# A nanobody against a Bacteroidota signal peptidase I

A surface that mixes hydrophobic and charged groups poses a difficult chemical problem: a binder must cover the nonpolar side chains without depriving nearby charges of water or a partner. This site, on a signal peptidase I from Bacteroidota, combined a helix bearing isoleucines and basic residues with neighboring strands and loops. The binder was a 125-residue nanobody.

Target sequence: MNKDKHKKIIRDIGFSLLSEGKVIKIRADGYSMYPSVKPGSIVHIQAITEDTAPIPGEIVVWKRKSKFIVHRLIRIIQNNDNILYVTRGDSCSNEDAPDSADKLVGKVIRIEDPKGCITTGNDLIRKPYYLLNRSLVRILIIFRKLMRILH

Starting nanobody: QVQLVESGGGSVQAGGSLRLSCAASGNISDLTIMGWFRQGPGKEREGVASISTENDTTYYTDSVKGRFTISQDNAKNTIYLQMNSLKPEDTAMYFCAGFILNADDSDDGGVGGYWGRGTQVTVSS

A model of the two together, with the target as the first chain:
């Protein structure tokens, strides 16, 4: 009961900080942005404003329900005043469903990987090798499962 | 692994002051938000004050606004809770907590956490 109440408070503080224009840190523990964002990396997130609108190739952050989703912007669809963003994880099979700008809460301005390597600026902008990345993730997942079995 | 060690608790008369400290050690670079929670006798644990470690932005529960101040010393990896104008209702076990905001976490709402063992604060009338 009380173990989960603090999570909503902390998550809401995170979203509030972004809405106030502050930079926040989010840890990425998944594989969806491998190898650009390795499991255990810390990403630094800046809010998106009219002056900081993301461009294709940048990494952006969605607010989807209670989650921060960190994926790469692939393209922008513009029909008159309707702007939709299409994102995809660097190791994902499929693009994310297109969605509106009001659900994008930030973009990544800095990645610190678990070994301390820093990625910033133009080095954040990439065109992923999706098939290679997916293959590498599958191998990593299999290896981790084998290590758990071997105890 | 993150360790959080509270200190500064004790007994004080109503109207008095105490300063709590929480020293963080271990792999603390990931912590985004630190804060204080408390659990009074027969009550559920509640949030008291939180601070964004990178931004120094602070948040308080309504019952402590104007009386408590959270702060940090990043050189020492320590947060503080200055508690002024203490009331008997502030009597509780006070816990330091450190939180990580996570991406791609589907089961916890994207928040990981570490907790200290707590320090007792007793306010007598």
């Amino acid at each position: 009961m009380n173990k989960d109440k603090h999570k909503k408070i902390i998550r809401d503080i995170g979203f509030s900080l972004l809405s106030e224009g502050k930079v926040i840190k989010i840890r990425a523990d998944g594989y969806s942005m491998y190898p650009s964002v390795k499991p255990g990396s810390i990403v630094h997130i800046q809010a998106i404003t009219e002056d900081t609108a993301p461009i294709p190739g940048e990494i952006v952050v969605w607010k989807r329900k209670s989650k921060f989703i960190v994926h790469r912007l692939i393209r922008i669809i513009q029909n008159n005043d309707n702007i939709l963003y299409v994102t995809r994880g660097d190791s994902c099979s499929n693009e994310d469903a297109p969605d509106s700008a009001d659900k994008l809460v930030g973009k990544v301005i800095r990645i610190e990987d678990p070994k301390g390597c820093i990625t910033t600026g133009n080095d954040l902008i990439r065109k992923p090798y999706y098939l290679l990345n997916r293959s590498l993730v599958r191998i990593l997942i299999i290896f981790r499962k084998l290590m758990r079995i071997l105890h | 692994q993150v360790q959080l060690v509270e200190s500064g608790g004790g007994s004080v008369q109503a109207g008095g002051s105490l300063r709590l400290s929480c020293a963080a050690s271990g792999n603390i670079s990931d912590l985004t938000i630190m804060g204080w929670f408390r659990q009074g006798p027969g009550k559920e644990r509640e949030g008291v004050a939180s601070i964004s470690t990178e931004n120094d932005t602070t948040y308080y529960t309504d019952s402590v606004k104007g009386r408590f101040t959270i702060s940090q010393d990043n050189a020492k990896n320590t947060i503080y809770l200055q508690m002024n104008s203490l009331k008997p209702e502030d009597t509780a076990m006070y816990f330091c907590a450190g939180f990580i905001l996570n991406a791609d976490d589907s089961d916890d709402g994207g928040v990981g956490g570490y907790w200290g063992r707590g320090t007792q604060v007793t306010v007598s009338s």

All structures and effects on binding described here came from a prediction model, with no laboratory measurement behind them. Residues are numbered sequentially along each chain, without an antibody numbering scheme. Each step altered the running best, initially the starting nanobody, and was compared with it.

## Step 1: L101K and D105V

In the binder's CDR3, L101 lay against target I10 and F68 and formed a backbone hydrogen bond with target R27, while D105 had no stable contact. Together, L101K and D105V ranked far worse, and no reliable pose emerged. Placing a charge among hydrophobic groups was a plausible cause, although the valine could also have contributed.

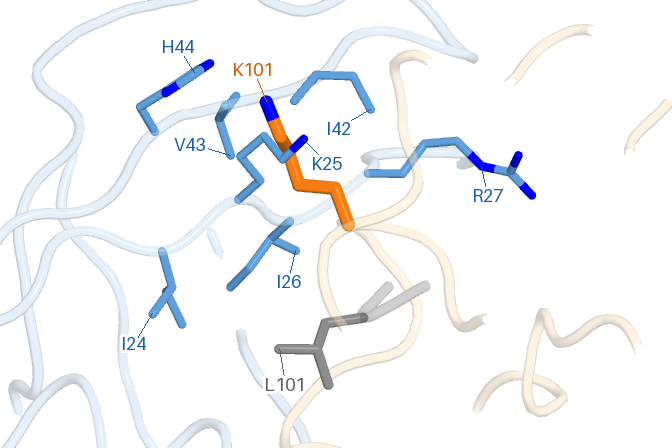
L101K overlaid on the earlier pose near target I24, K25, I26 and R27, with the old side chain gray, the new one orange and target residues blue. Dashes in these pictures mark polar contacts in a single prediction; some don't hold up in repeat predictions, and the text doesn't count them.

## Step 2: D104H

D104 of CDR3 only grazed target F68. The substitution D104H ranked about level with the running best and was not kept. The histidine formed a hydrogen bond with F68, but between backbone atoms, so the new contact said little about side-chain preference.

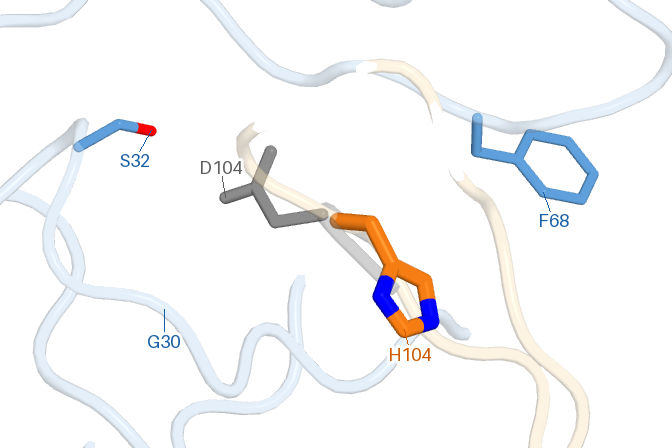
D104H with target G30, S32 and F68.

## Step 3: L31Q and V111Y

L31 in CDR1 scarcely reached target K25, whereas V111 in CDR3 rested on K7, I10 and R11 of the target helix. L31Q with V111Y scored far below the running best. The complex could not be placed with confidence. Tyrosine may have been too large for the space beside the helix, or glutamine may have disturbed CDR1.

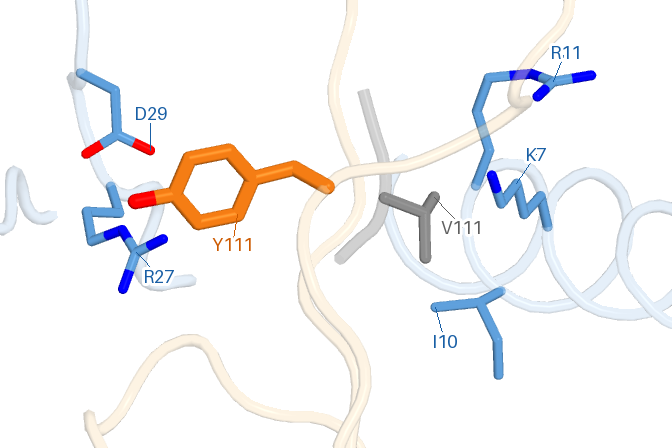
V111Y overlaid on the earlier pose near target K7, I10 and R11.

## Step 4: N102G and S106L

Both substitutions fell in CDR3, where N102 brushed target I26, R27, D29 and F68, and S106 had no lasting partner. N102G with S106L was computed to be strongly unfavorable, leaving no dependable pose. Such sparse contacts did not explain the loss, though glycine could have loosened the loop.

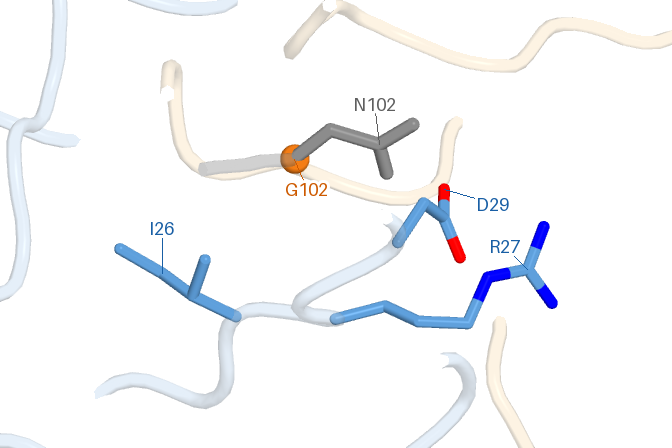
N102G with target I26, R27 and D29.

## Step 5: T32L and L101V

T32 in CDR1 hydrogen-bonded to the backbone of target K25, and the side chain of binder L101 met target I10 and F68. T32L with L101V underperformed badly in silico, and the pose became uncertain. Leucine lacked threonine's hydroxyl, while the shorter valine may have left a hydrophobic gap. Their effects could not be separated.

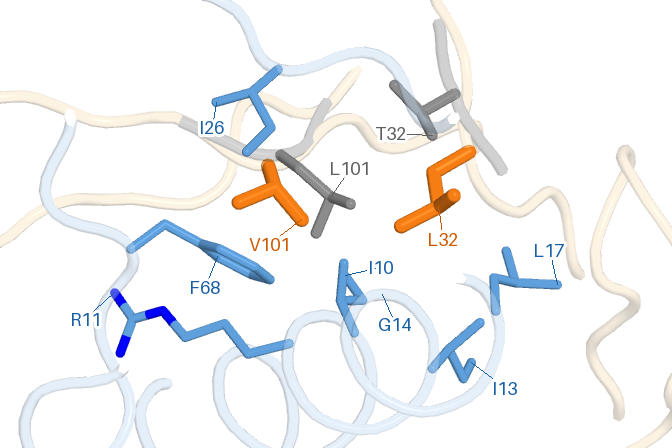
L101V and T32L with target residues including I10, I13, L17, I26 and F68.

## Step 6: S29Y

S29 in CDR1 used its backbone to hydrogen-bond with target K25. S29Y outperformed the starting design in silico and became the running best. The tyrosine preserved that bond, lay against target E112 and hydrogen-bonded to it. Its length probably helped, since the ring could cover nonpolar atoms while carrying a hydroxyl to a carboxylate that serine had not reached.

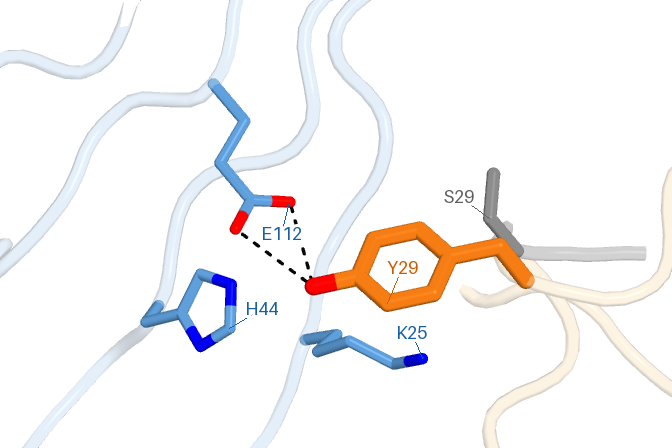
S29Y with target K25, H44 and E112.

## Step 7: D30V

The neighboring binder residue, D30, formed a salt bridge with target R27 and touched target I42. With D30V the ranking was essentially unchanged, so aspartate stayed. Valine retained the I42 contact and lost the salt bridge, while binder N102 gained a hydrogen bond to R27. That bond may have compensated, or the salt bridge may have been worth little after the cost of shedding water.

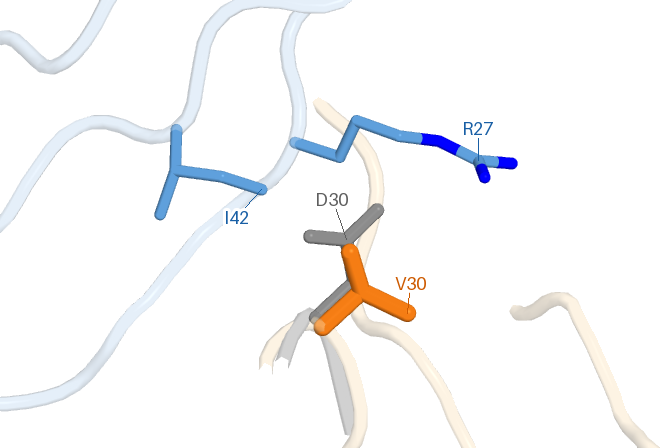
D30V with target R27 and I42.

## Step 8: Y59L

Y59 in CDR2 covered I13 and L17 on the target helix. Y59L alone ranked far worse and gave no trustworthy pose. Hydrophobicity was apparently insufficient here, perhaps because leucine lacked the reach and flat face of tyrosine.

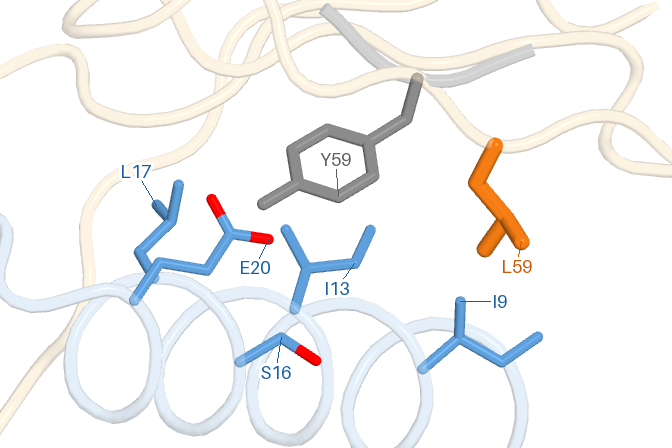
Y59L with target I9, I13, S16 and L17.

## Step 9: Y59W

Y59W placed a larger aromatic group where the binder's tyrosine met target I13 and L17. It scored far below the running best. Tryptophan touched I13 but not L17, and binder D108 lost a backbone hydrogen bond to target K7. With both a smaller and a larger side chain disfavored, the position appeared to depend on tyrosine's particular shape, or possibly its hydroxyl.

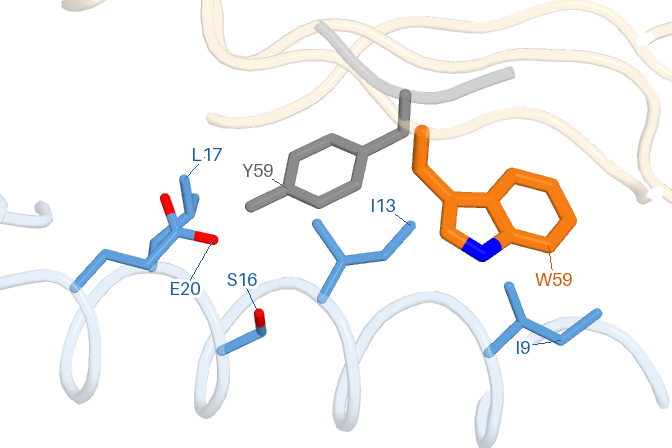
Y59W with target I9, I13, S16 and L17.

## Step 10: F99Y and D105R

In CDR3, F99 sat against H6 and I10 of the target helix, and D105 had no consistent contact. F99Y with D105R was computed to be highly unfavorable, with no credible pose. The added hydroxyl may have been buried without a partner, or arginine may have been repelled by this basic surface.

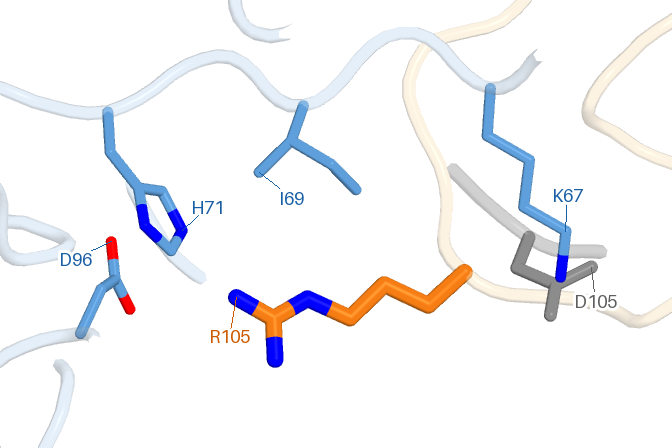
D105R with target K67, I69, H71 and D96.

## Step 11: Y29D and F99Y

Binder Y29 engaged target K25 and E112, while binder F99 contacted target H6 and I10. Combining Y29D with F99Y underperformed severely in silico, and no pose was assigned with confidence. Aspartate removed the ring and put a negative charge near E112, which could have sufficed. F99Y had now appeared in two poorly ranked pairs but never alone, so its role remained unproven.

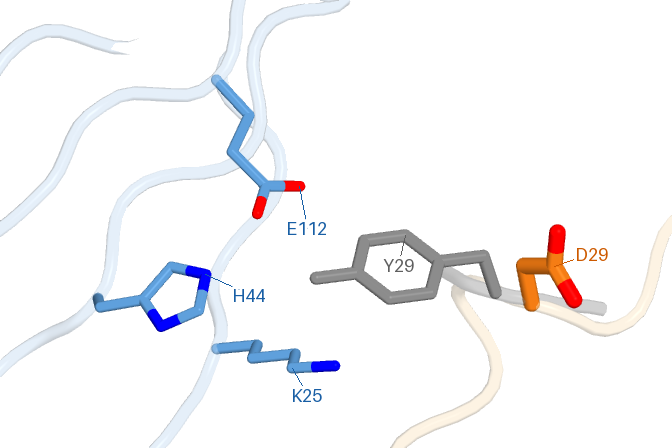
Y29D with target K25, H44 and E112.

## Step 12: Y29K and E54Q

Y29K replaced the binder tyrosine beside target E112, and E54Q neutralized a CDR2 glutamate that lay against target K25 and formed a salt bridge with it. The pair ranked far worse. The new lysine kept the backbone bond to K25 and made a salt bridge with E112, and binder Y59 gained a hydrogen bond to target S16. The glutamine, however, only skimmed target V23, I24 and K25. The gains apparently could not offset losing the ring, the original salt bridge or both.

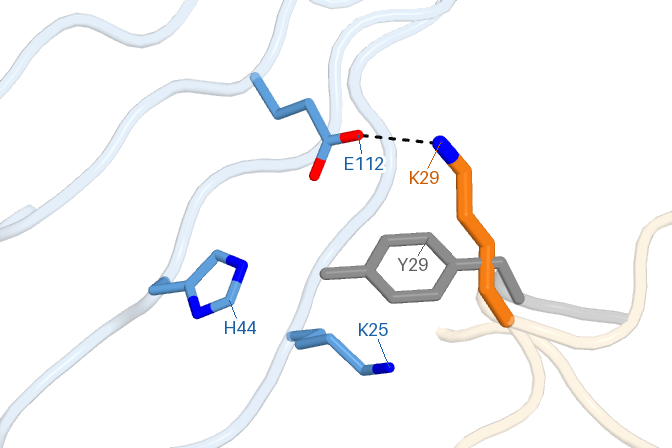
Y29K with target K25, H44 and E112.

## Step 13: N55G and G109M

N55 in CDR2 touched target K22 and hydrogen-bonded to the backbone of target V23. G109 in CDR3 made a backbone hydrogen bond to target R11. N55G with G109M scored far below the running best and yielded no reliable complex. One substitution removed a contacting side chain, and the other added bulk where the loop may have needed glycine's small size or flexibility. Either could have been responsible.

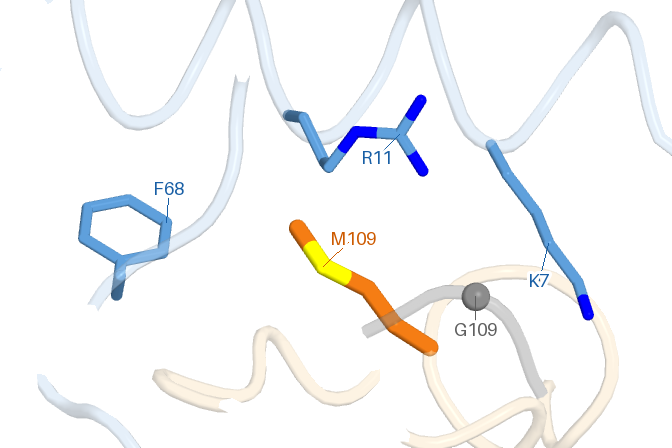
G109M overlaid on the earlier pose near target K7, R11 and F68.

## Step 14: L101F and N102T

Binder L101 contacted target I10, F68 and the R27 backbone, and in the running best N102 hydrogen-bonded to target D29. L101F with N102T was computed to be favorable, and both were carried forward. Phenylalanine kept leucine's contacts and added target G14, I24 and I26, bridging helix and strand. Threonine made only glancing contacts, binder T32 lost its bond to target K25, and framework E44 picked up target M1.

Better filling of a hydrophobic hollow was the likeliest explanation, consistent with the poor results of the pairs containing lysine or valine at 101. No variant isolated that effect from N102T, however.

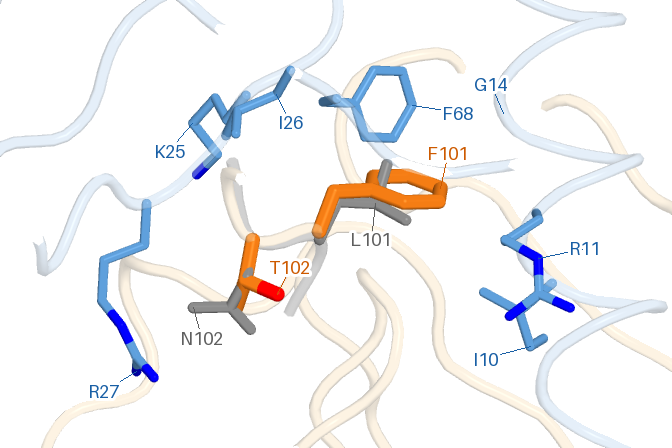
L101F and N102T with target residues including I10, G14, I26, R27 and F68.

## Step 15: N55Y and D105E

By this stage binder N55 merely rested on target K22, and binder D105 still lacked a steady partner. N55Y with D105E outperformed the running best in silico and replaced it. Tyrosine lay against target K22 and V23 and hydrogen-bonded to the V23 backbone, while the glutamate's backbone bonded to target K67.

CDR3 also gained backbone-to-backbone bonds, from A103 to target D29 and from G109 and G110 to target S66. Binder E54 lost its contacts with target K25, including the salt bridge, and E44 left target M1. Broader CDR2 packing and a better-seated CDR3 may both have helped, but neither substitution was tested alone.

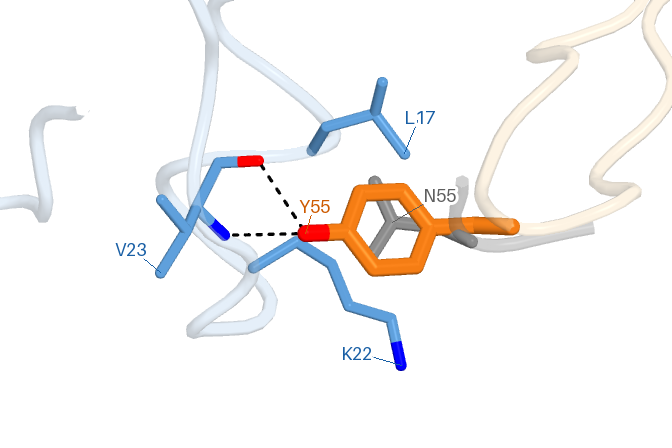
N55Y with target L17, K22 and V23.

## What the target wanted

The best design overall carried S29Y, N55Y, L101F, N102T and D105E. It ranked far better than the start, and its interface was predicted with confidence.

Final nanobody: QVQLVESGGGSVQAGGSLRLSCAASGNIYDLTIMGWFRQGPGKEREGVASISTEYDTTYYTDSVKGRFTISQDNAKNTIYLQMNSLKPEDTAMYFCAGFIFTADESDDGGVGGYWGRGTQVTVSS

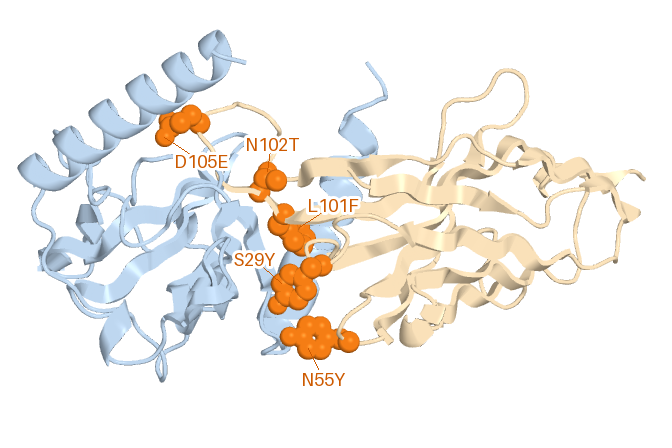
The whole final complex, with the target pale blue, the binder pale orange and side chains that differ from the start as orange spheres.

The predictions favored hydrophobic cover for the target helix. Binder I33, F99, F101 and V111 surrounded target I10, framework F37 and W115 met target H6, and Y59 covered target I13. A large nonpolar ring appeared to suit binder position 101, between helix and strand, while position 59 preferred tyrosine to leucine or tryptophan.

At the margins, the models favored tyrosines that could both pack and hydrogen-bond: at binder position 29 beside target E112 and, less certainly, at 55 beside target K22 and V23. Backbone bonds tied CDR3 to target K7, R11, R27, D29, S66 and K67, which argued for preserving the loop's shape and its glycines. Acidic binder residues paired with target K5 and R27, although the salt bridge from D30 was dispensable in the model.

The clearest changes to avoid were leucine and tryptophan at binder position 59. Paired substitutions also cautioned against charge at 29 or 101, a smaller side chain at 101, a hydroxyl at 99, glycine at 55 or 102, and added bulk at 109 or 111.